Mutations in a nanobody directed at an IS110 family transposase

The target is an IS110 family transposase from Lactobacillales, possibly a single domain of it.

Target sequence: MSIVFGIDVSSRDSSVCVLQSGATREYKITNDTIGFKTLLIDLKEYAEHPQIILEATGVYSRRITRFLDEYDYDYVLLNPLERVWIL

Starting nanobody binder, numbered sequentially: QVQLVESGGGLVQAGGSLRLSCAASGSLSSRRPMGWYRQAPGKQRELVAVISSRGATVYADSVEGRSTISSDNAKNTVYLQLSSLKPEDTAVYYCNARNLDLSPDDSENEYWGQGTQVTVSS

Predicted complex (target, then binder):
């Protein structure tokens, strides 16, 4: 049972990719309270906390990490350049 | 193939209450948040309230304390009780459902109703 929420954080919007059993779904949220509440309700569809991976540079992740911290969700914050070197 | 049908909208005086209903026809996945968004003329659509299949709820700040979302999962129906209505609550209210369970053949993951008008007069 492995559910991953990959979130590509940008200045106004974040792209959310949910990976489950080799399949993916994507949607966008705004980087504000309304968008973050949409994400929260989706996370709460799972009894166990999904794995959350945020991809962001600089300060763009500050709002979403503050929100996730408030609701006690763990996450890994990655610099996008750290993934590119693997190929 | 999911269709969402809203009901319960109408004209109401400020301070009044309304109960909106949204019934889903067709098959929804087990992980299927449902809820309500609204759009006033000239404004962007905004969240009002959403309930998860597990009963968790989120509300927009503008309606928190004045609204209650609930569901009857056996009927695939969600309800939104609005109270202490204000003229700024005037909008078309849209039911929304999302399918979070993934499958290789799933080509749709979000559904919208046609909307129901709520008008709050002073």
């Amino acid at each position: 049972m492995s559910i991953v929420f990959g979130i590509d954080v940008s200045s106004r919007d974040s792209s959310v990719c949910v990976l489950q059993s080799g399949a993916t779904r994507e949607y966008k949220i705004t980087n504000d309270t309304i968008g973050f509440k949409t994400l929260l309700i989706d996370l709460k569809e799972y009894a166990e906390h999904p794995q959350i991976i945020l991809e962001a540079t600089g300060v763009y992740s500050r709002r979403i990490t503050r929100f996730l911290d408030e609701y006690d969700y763990d996450y890994v914050l990655l610099n996008p350049l750290e993934r590119v070197w693997i190929l | 193939q999911v269709q969402l049908v809203e009901s319960g909208g109408g004209l109401v005086q400020a301070g009044g209450s309304l109960r909106l209903s949204c019934a889903a026809s067709g098959s929804l996945s087990s992980r299927r948040p449902m809820g309500w968004y609204r759009q006033a003329p000239g404004k962007q659509r905004e969240l009002v309230a959403v309930i998860s299949s597990r009963g968790a709820t989120v509300y927009a700040d503008s309606v928190e304390g004045r609204s209650t979302i609930s569901s009857d999962n056996a009927k695939n129906t969600v309800y939104l009780q609005l109270s202490s209505l204000k003229p700024e609550d005037t909008a078309v209210y849209y039911c929304n459902a999302r399918n979070l369970d993934l499958s290789p053949d799933d080509s749709e993951n979000e559904y919208w109703g046609q909307g129901t008008q709520v008008t709050v007069s002073s």

All structures and binding effects described here are computed predictions, not measurements.

Mutant 1. The binder's aspartate 106 changes to glutamate and its asparagine 109 to aspartate. Judged against the starting sequence, this mutant's predicted hold on the target is far looser. Asp106 has no stable contact beforehand, while Asn109 rests against target Arg25. An acid beside that arginine might seem favorable, yet no reliable complex emerges, and the contacts do not explain why. The starting sequence remains the parent.

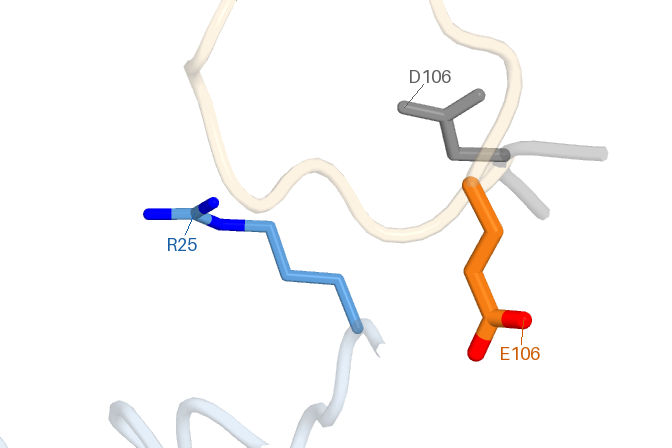
Aspartate 106 to glutamate, with target Arg25; in close-ups the old side chain is gray, the new one orange and target residues blue. The close-ups each come from a single predicted structure, whose polar contacts are dashed; the text goes by what most predictions agree on, which may be fewer bonds.

Mutant 2. After valine 50 to isoleucine, in CDR2, the binder is expected to gain affinity over the parent sequence. Val50 touches target Ile41, whereas the longer Ile50 also reaches Thr38 on the same helix. Elsewhere, binder Pro33 meets Ile41, and binder Leu100 gains a backbone hydrogen bond to target Arg25. The added carbon probably covers the helix's nonpolar surface more fully. This mutant becomes the parent sequence.

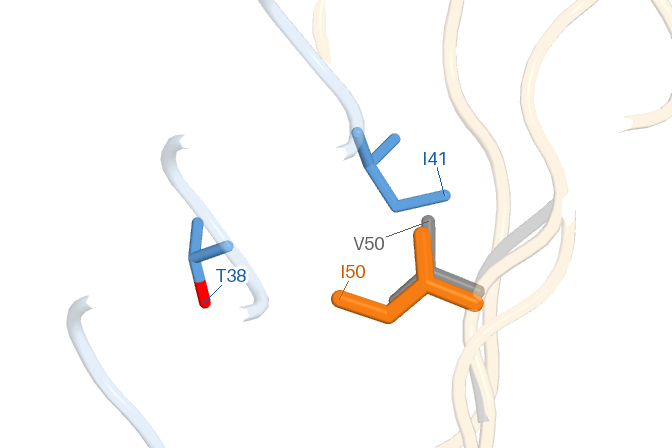
Valine 50 to isoleucine, with target Thr38 and Ile41.

Mutant 3. With serine 52 to glycine and leucine 102 to phenylalanine, the modelled complex is tighter than the parent's. Ser52 lies against target Ile41 and Glu45, which Gly52 only grazes, and the binder shifts. In CDR3, residue 102 leaves target Arg25 to lie against Tyr27 and form a backbone-to-backbone hydrogen bond with Glu26. Binder Leu47 gains target Lys37, although binder Arg31 trades target Glu45 for the like-charged Arg25. Less bulk at the helix and an aromatic ring at the strand may both help, but their effects cannot be separated. Both mutations are kept.

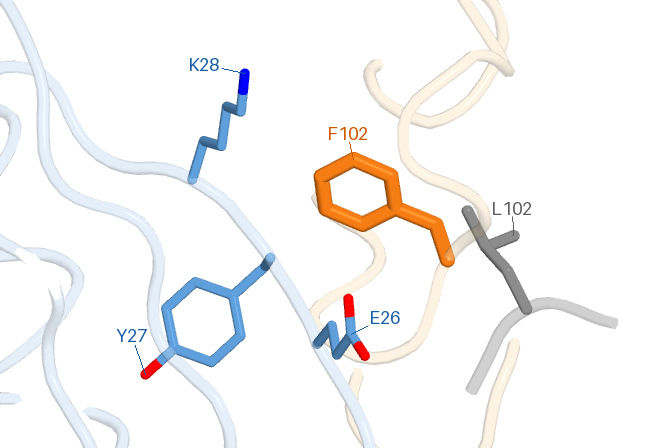
Leucine 102 to phenylalanine, with target Glu26, Tyr27 and Lys28, the old binder overlaid on the new pose.

Mutant 4. Next to the parent sequence, the glycine 52 to aspartate mutant is predicted to bind far worse. Gly52 skims target Ile41 and Glu45, and with aspartate the binder has no dependable placement. A carboxylate here plausibly crowds the helix and repels Glu45. Glycine stays.

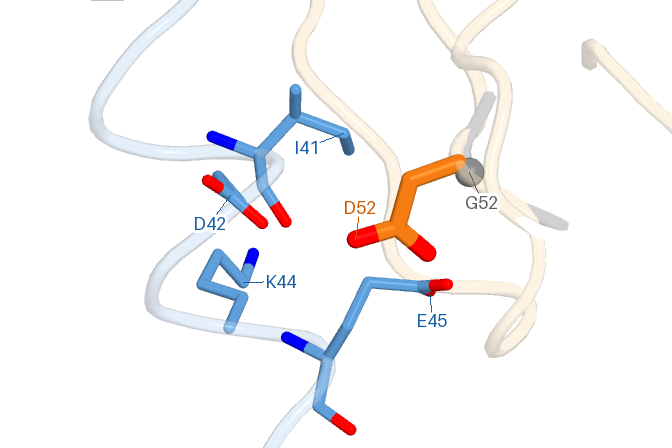
Glycine 52 to aspartate, overlaid on the parent's pose, with target Ile41, Asp42, Lys44 and Glu45.

Mutant 5. Isoleucine 51 to threonine with aspartate 101 to isoleucine leaves the binder, by prediction, binding less tightly. Residue 51 still hardly reaches target Ile41, and residue 101 still lies against target Arg25. However, binder Ser53 loses a hydrogen bond to target Glu45, and binder Phe102 loses contact with target Tyr27. Removing an acid beside Arg25 or weakening the nonpolar support of CDR2 could be responsible. Neither mutation is kept.

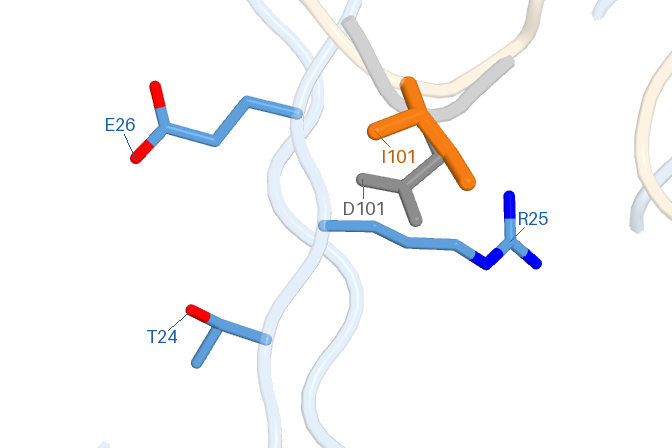
Aspartate 101 to isoleucine, with target Thr24, Arg25 and Glu26.

Mutant 6. For glycine 52 to tyrosine versus the parent sequence, computed binding is far weaker. Glycine fits close to target Ile41 and Glu45, but tyrosine yields no credible complex. Because a neutral ring is damaging as well as an acid, lack of room is the simplest shared explanation. Glycine is retained.

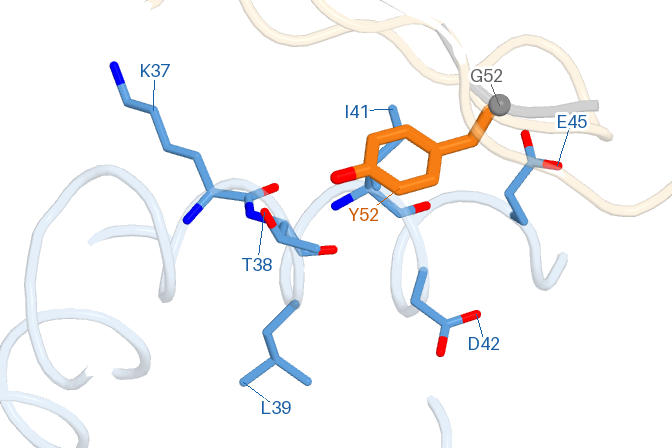
Glycine 52 to tyrosine, overlaid on the parent's pose, with target residues including Thr38, Ile41, Asp42 and Glu45.

Mutant 7. Isoleucine 50 returns to valine and phenylalanine 102 to leucine. Judged against the parent sequence, the predicted hold is looser. Ile50 spans target Lys37 and Ile41, whereas valine reaches only Ile41, and binder Tyr59 loses its backbone hydrogen bond to Lys37. Leu102 preserves the contacts with target Glu26 and Tyr27, which points toward position 50 without isolating it. Both reversions are dropped.

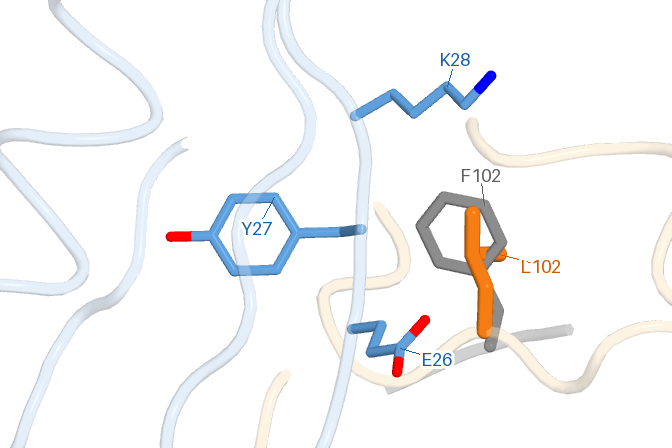
Phenylalanine 102 to leucine, with target Glu26, Tyr27 and Lys28.

Mutant 8. After glycine 52 to aspartate and alanine 56 to isoleucine, the binder shows a large loss in predicted affinity. In the parent, Ala56 nestles against target Lys44 and Glu45, with a backbone hydrogen bond to the latter. The mutant cannot be placed reliably. Asp52 has that effect alone, so little can be inferred about Ile56. The parent sequence stands.

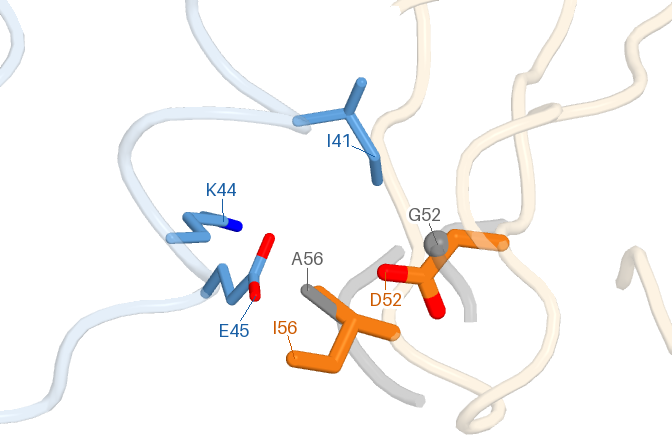
Alanine 56 to isoleucine and glycine 52 to aspartate, with target Ile41, Lys44 and Glu45.

Mutant 9. The complex bearing isoleucine 50 to threonine and valine 58 to leucine is expected to be far looser than the parent's. Both original residues cover target Lys37 and Ile41, and Val58 also meets Leu40. No well-defined binding mode survives. Threonine brings a hydroxyl to a largely nonpolar patch and leucine alters the branching, so either could spoil the fit. Both are discarded.

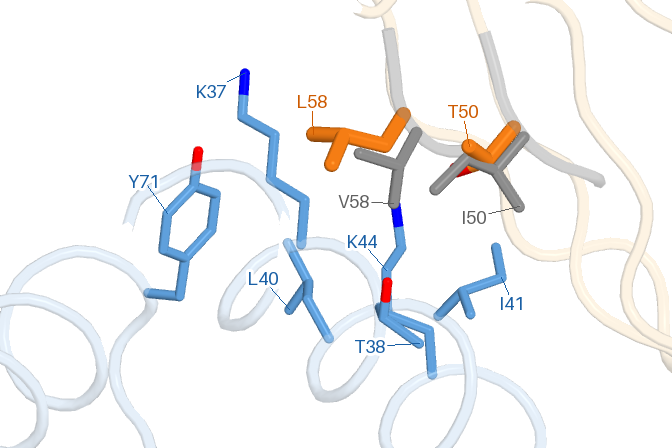
Valine 58 to leucine and isoleucine 50 to threonine, overlaid on the parent's pose, with target residues including Lys37, Leu40 and Ile41.

Mutant 10. Next to the parent sequence, the alanine 56 to arginine mutant binds far worse in the prediction. Ala56 sits against target Lys44 and Glu45, while arginine gives no trustworthy arrangement. Although it could in principle pair with Glu45, its bulk and its charge near Lys44 probably prevent a close backbone approach. Alanine stays.

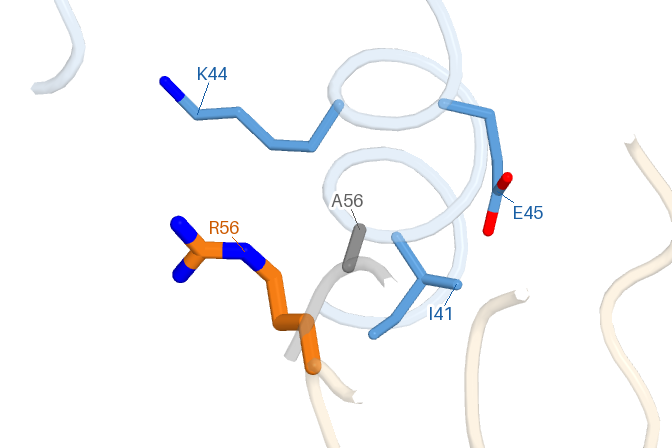
Alanine 56 to arginine, with target Ile41, Lys44 and Glu45.

Mutant 11. Asparagine 99 to aspartate is predicted to leave the binder binding about as tightly as before. Either residue only brushes target Tyr27, so the new charge seems to have little to act on. The parent sequence is unchanged.

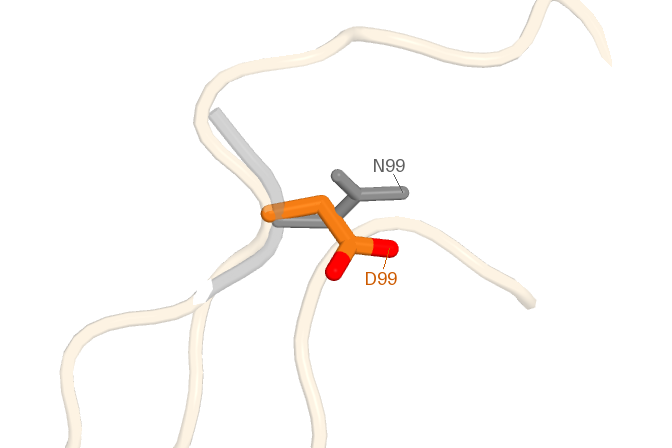
Asparagine 99 to aspartate, with no target residue near enough to draw.

Mutant 12. For isoleucine 51 to leucine plus phenylalanine 102 to methionine versus the parent sequence, computed binding is about the same. Residue 51 remains at the margin of target Ile41. Met102 gives up contact with target Tyr27 but holds the backbone hydrogen bond to Glu26, suggesting that this pairing does not require a ring. Neither mutation is adopted.

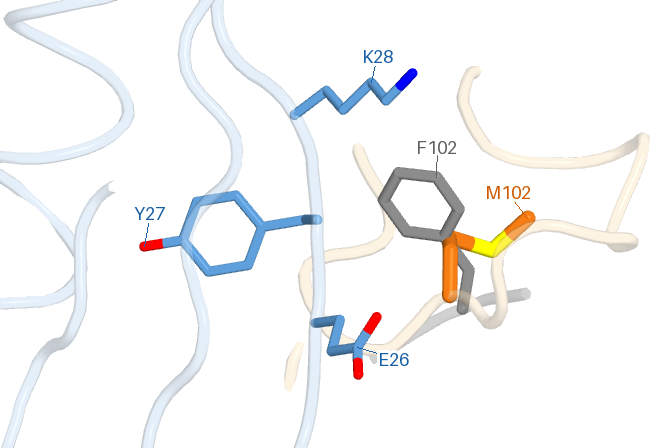
Phenylalanine 102 to methionine, with target Glu26, Tyr27 and Lys28.

Mutant 13. Arginine 98 changes to leucine and asparagine 109 to methionine. Judged against the parent sequence, the modelled hold is firmer. Arg98, which forms a salt bridge with target Asp42 in the starting complex, by now only grazes Thr38, whereas Leu98 settles against it. Residue 109 has no lasting contact either way. Binder Arg31 also leaves the like-charged target Arg25, and binder Pro33 leaves target Ile41. Nonpolar contact with Thr38 is a plausible cause, though neither mutation is tested alone. Both enter the parent sequence.

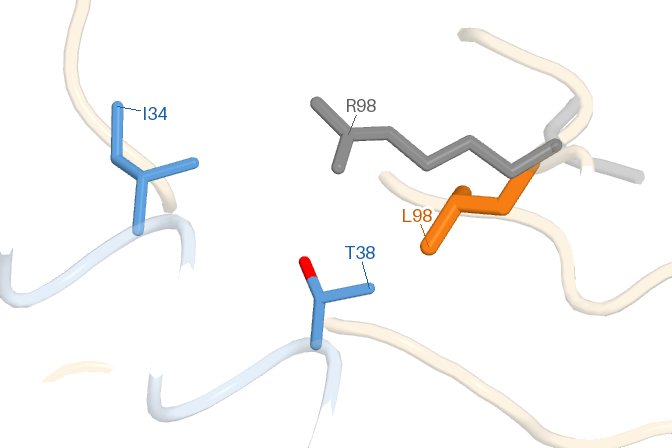
Arginine 98 to leucine, with target Ile34 and Thr38.

Mutant 14. After leucine 98 to aspartate and phenylalanine 102 to leucine, expected affinity falls steeply. In the parent, Leu98 meets target Thr38 and Phe102 lies along target Glu26, Tyr27 and Lys28; the mutant has no convincing bound position. Leu102 permits a defined complex in mutant 7, so suspicion falls on Asp98, which may be poorly solvated or repelled by target Asp42. Neither is kept.

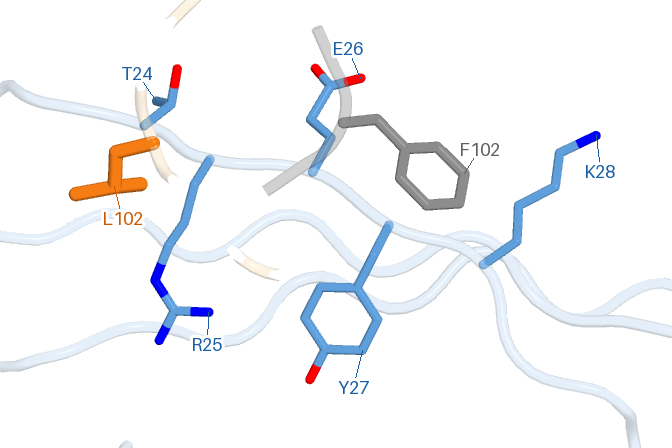
Phenylalanine 102 to leucine, overlaid on the parent's pose, with target Thr24 through Lys28.

Mutant 15. The complex bearing isoleucine 50 to valine and glycine 52 to leucine is predicted to be far looser than the parent's. Both positions face target Ile41 beforehand, and the new contacts cannot be assigned with confidence. Valine allows a defined complex in earlier sequences, so crowding by Leu52 is the likelier cause, in line with aspartate and tyrosine there. The parent sequence stands.

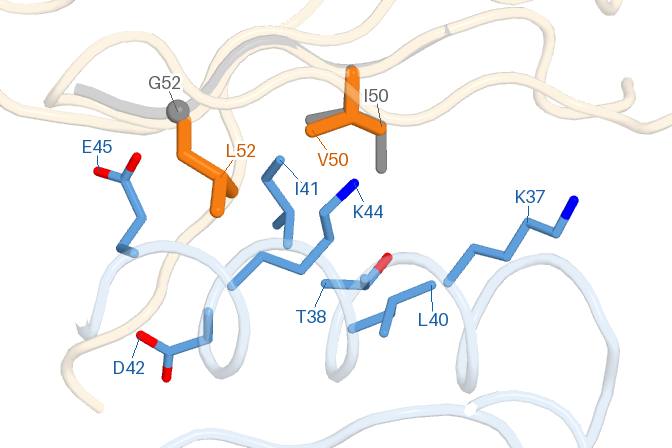
Glycine 52 to leucine and isoleucine 50 to valine, overlaid on the parent's pose, with target residues including Lys37, Ile41 and Glu45.

Mutant 16. Next to the parent sequence, the leucine 100 to valine mutant is computed to bind worse. Valine keeps the backbone hydrogen bond to target Arg25 and the contact with Tyr27, but no longer reaches Asp42. Binder Phe102 also loses its packing along the strand, despite new helix contacts from binder Pro33 and Ile50. Leucine's length apparently lets it bridge strand and helix, and it is retained.

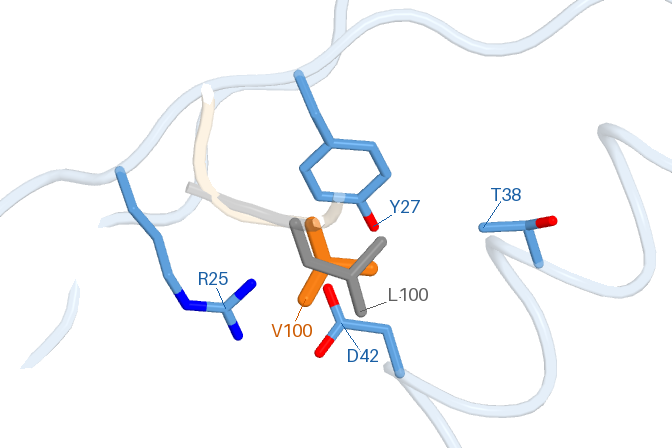
Leucine 100 to valine, with target Arg25, Tyr27, Thr38 and Asp42.

Mutant 17. Phenylalanine 102 to tyrosine is expected to leave binding about as tight as the parent's. Both residues lie along target Glu26, Tyr27 and Lys28 and make the same backbone hydrogen bond, so the hydroxyl appears to add little. Phenylalanine stays.

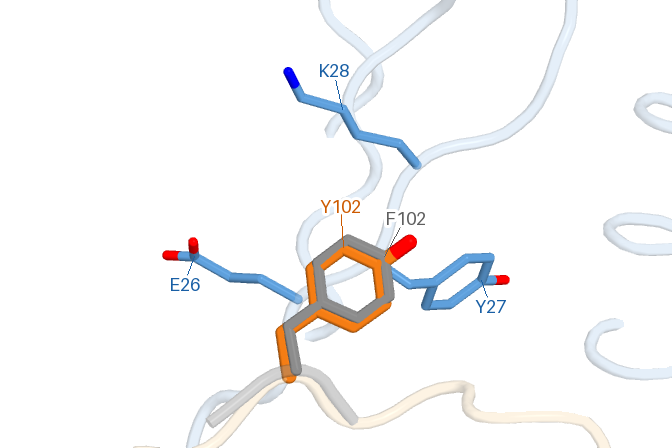
Phenylalanine 102 to tyrosine, with target Glu26, Tyr27 and Lys28.

The best design is mutant 13, predicted to bind far better than the starting nanobody. It carries valine 50 to isoleucine, serine 52 to glycine, arginine 98 to leucine, leucine 102 to phenylalanine and asparagine 109 to methionine.

Final sequence: QVQLVESGGGLVQAGGSLRLSCAASGSLSSRRPMGWYRQAPGKQRELVAIIGSRGATVYADSVEGRSTISSDNAKNTVYLQLSSLKPEDTAVYYCNALNLDFSPDDSEMEYWGQGTQVTVSS

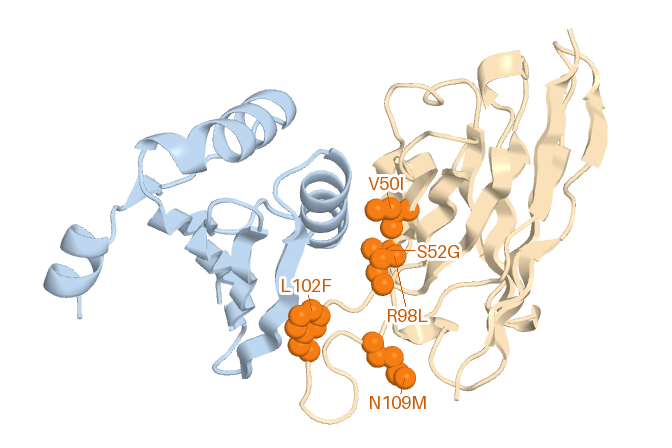
The whole final complex, with the target pale blue, the binder pale orange and side chains that differ from the start as orange spheres.

The predictions favor a binder that covers the target's helix with closely fitting aliphatic side chains: Ile50 on Ile41, Val58 across Lys37, Leu40 and Ile41, and probably Leu98 on Thr38. They favor small residues at binder positions 52 and 56, where glycine and alanine appear to let the CDR2 backbone hydrogen-bond to target Lys44 and Glu45. Binder Tyr59 and Asp61, never varied, hold target Lys37 through a backbone hydrogen bond and a salt bridge.

Along the target's strand, they favor leucine at binder position 100, long enough to span Tyr27 and Asp42, and a large residue at 102 whose backbone pairs with Glu26. Phenylalanine and tyrosine serve alike, and methionine appears tolerated. They argue most clearly against bulky or acidic residues at 52, arginine at 56 and shortening Leu100 to valine. On the weaker evidence of paired mutations, they also discourage a polar residue at 50, leucine at 58, an acid at 98 and removal of the acid at 101.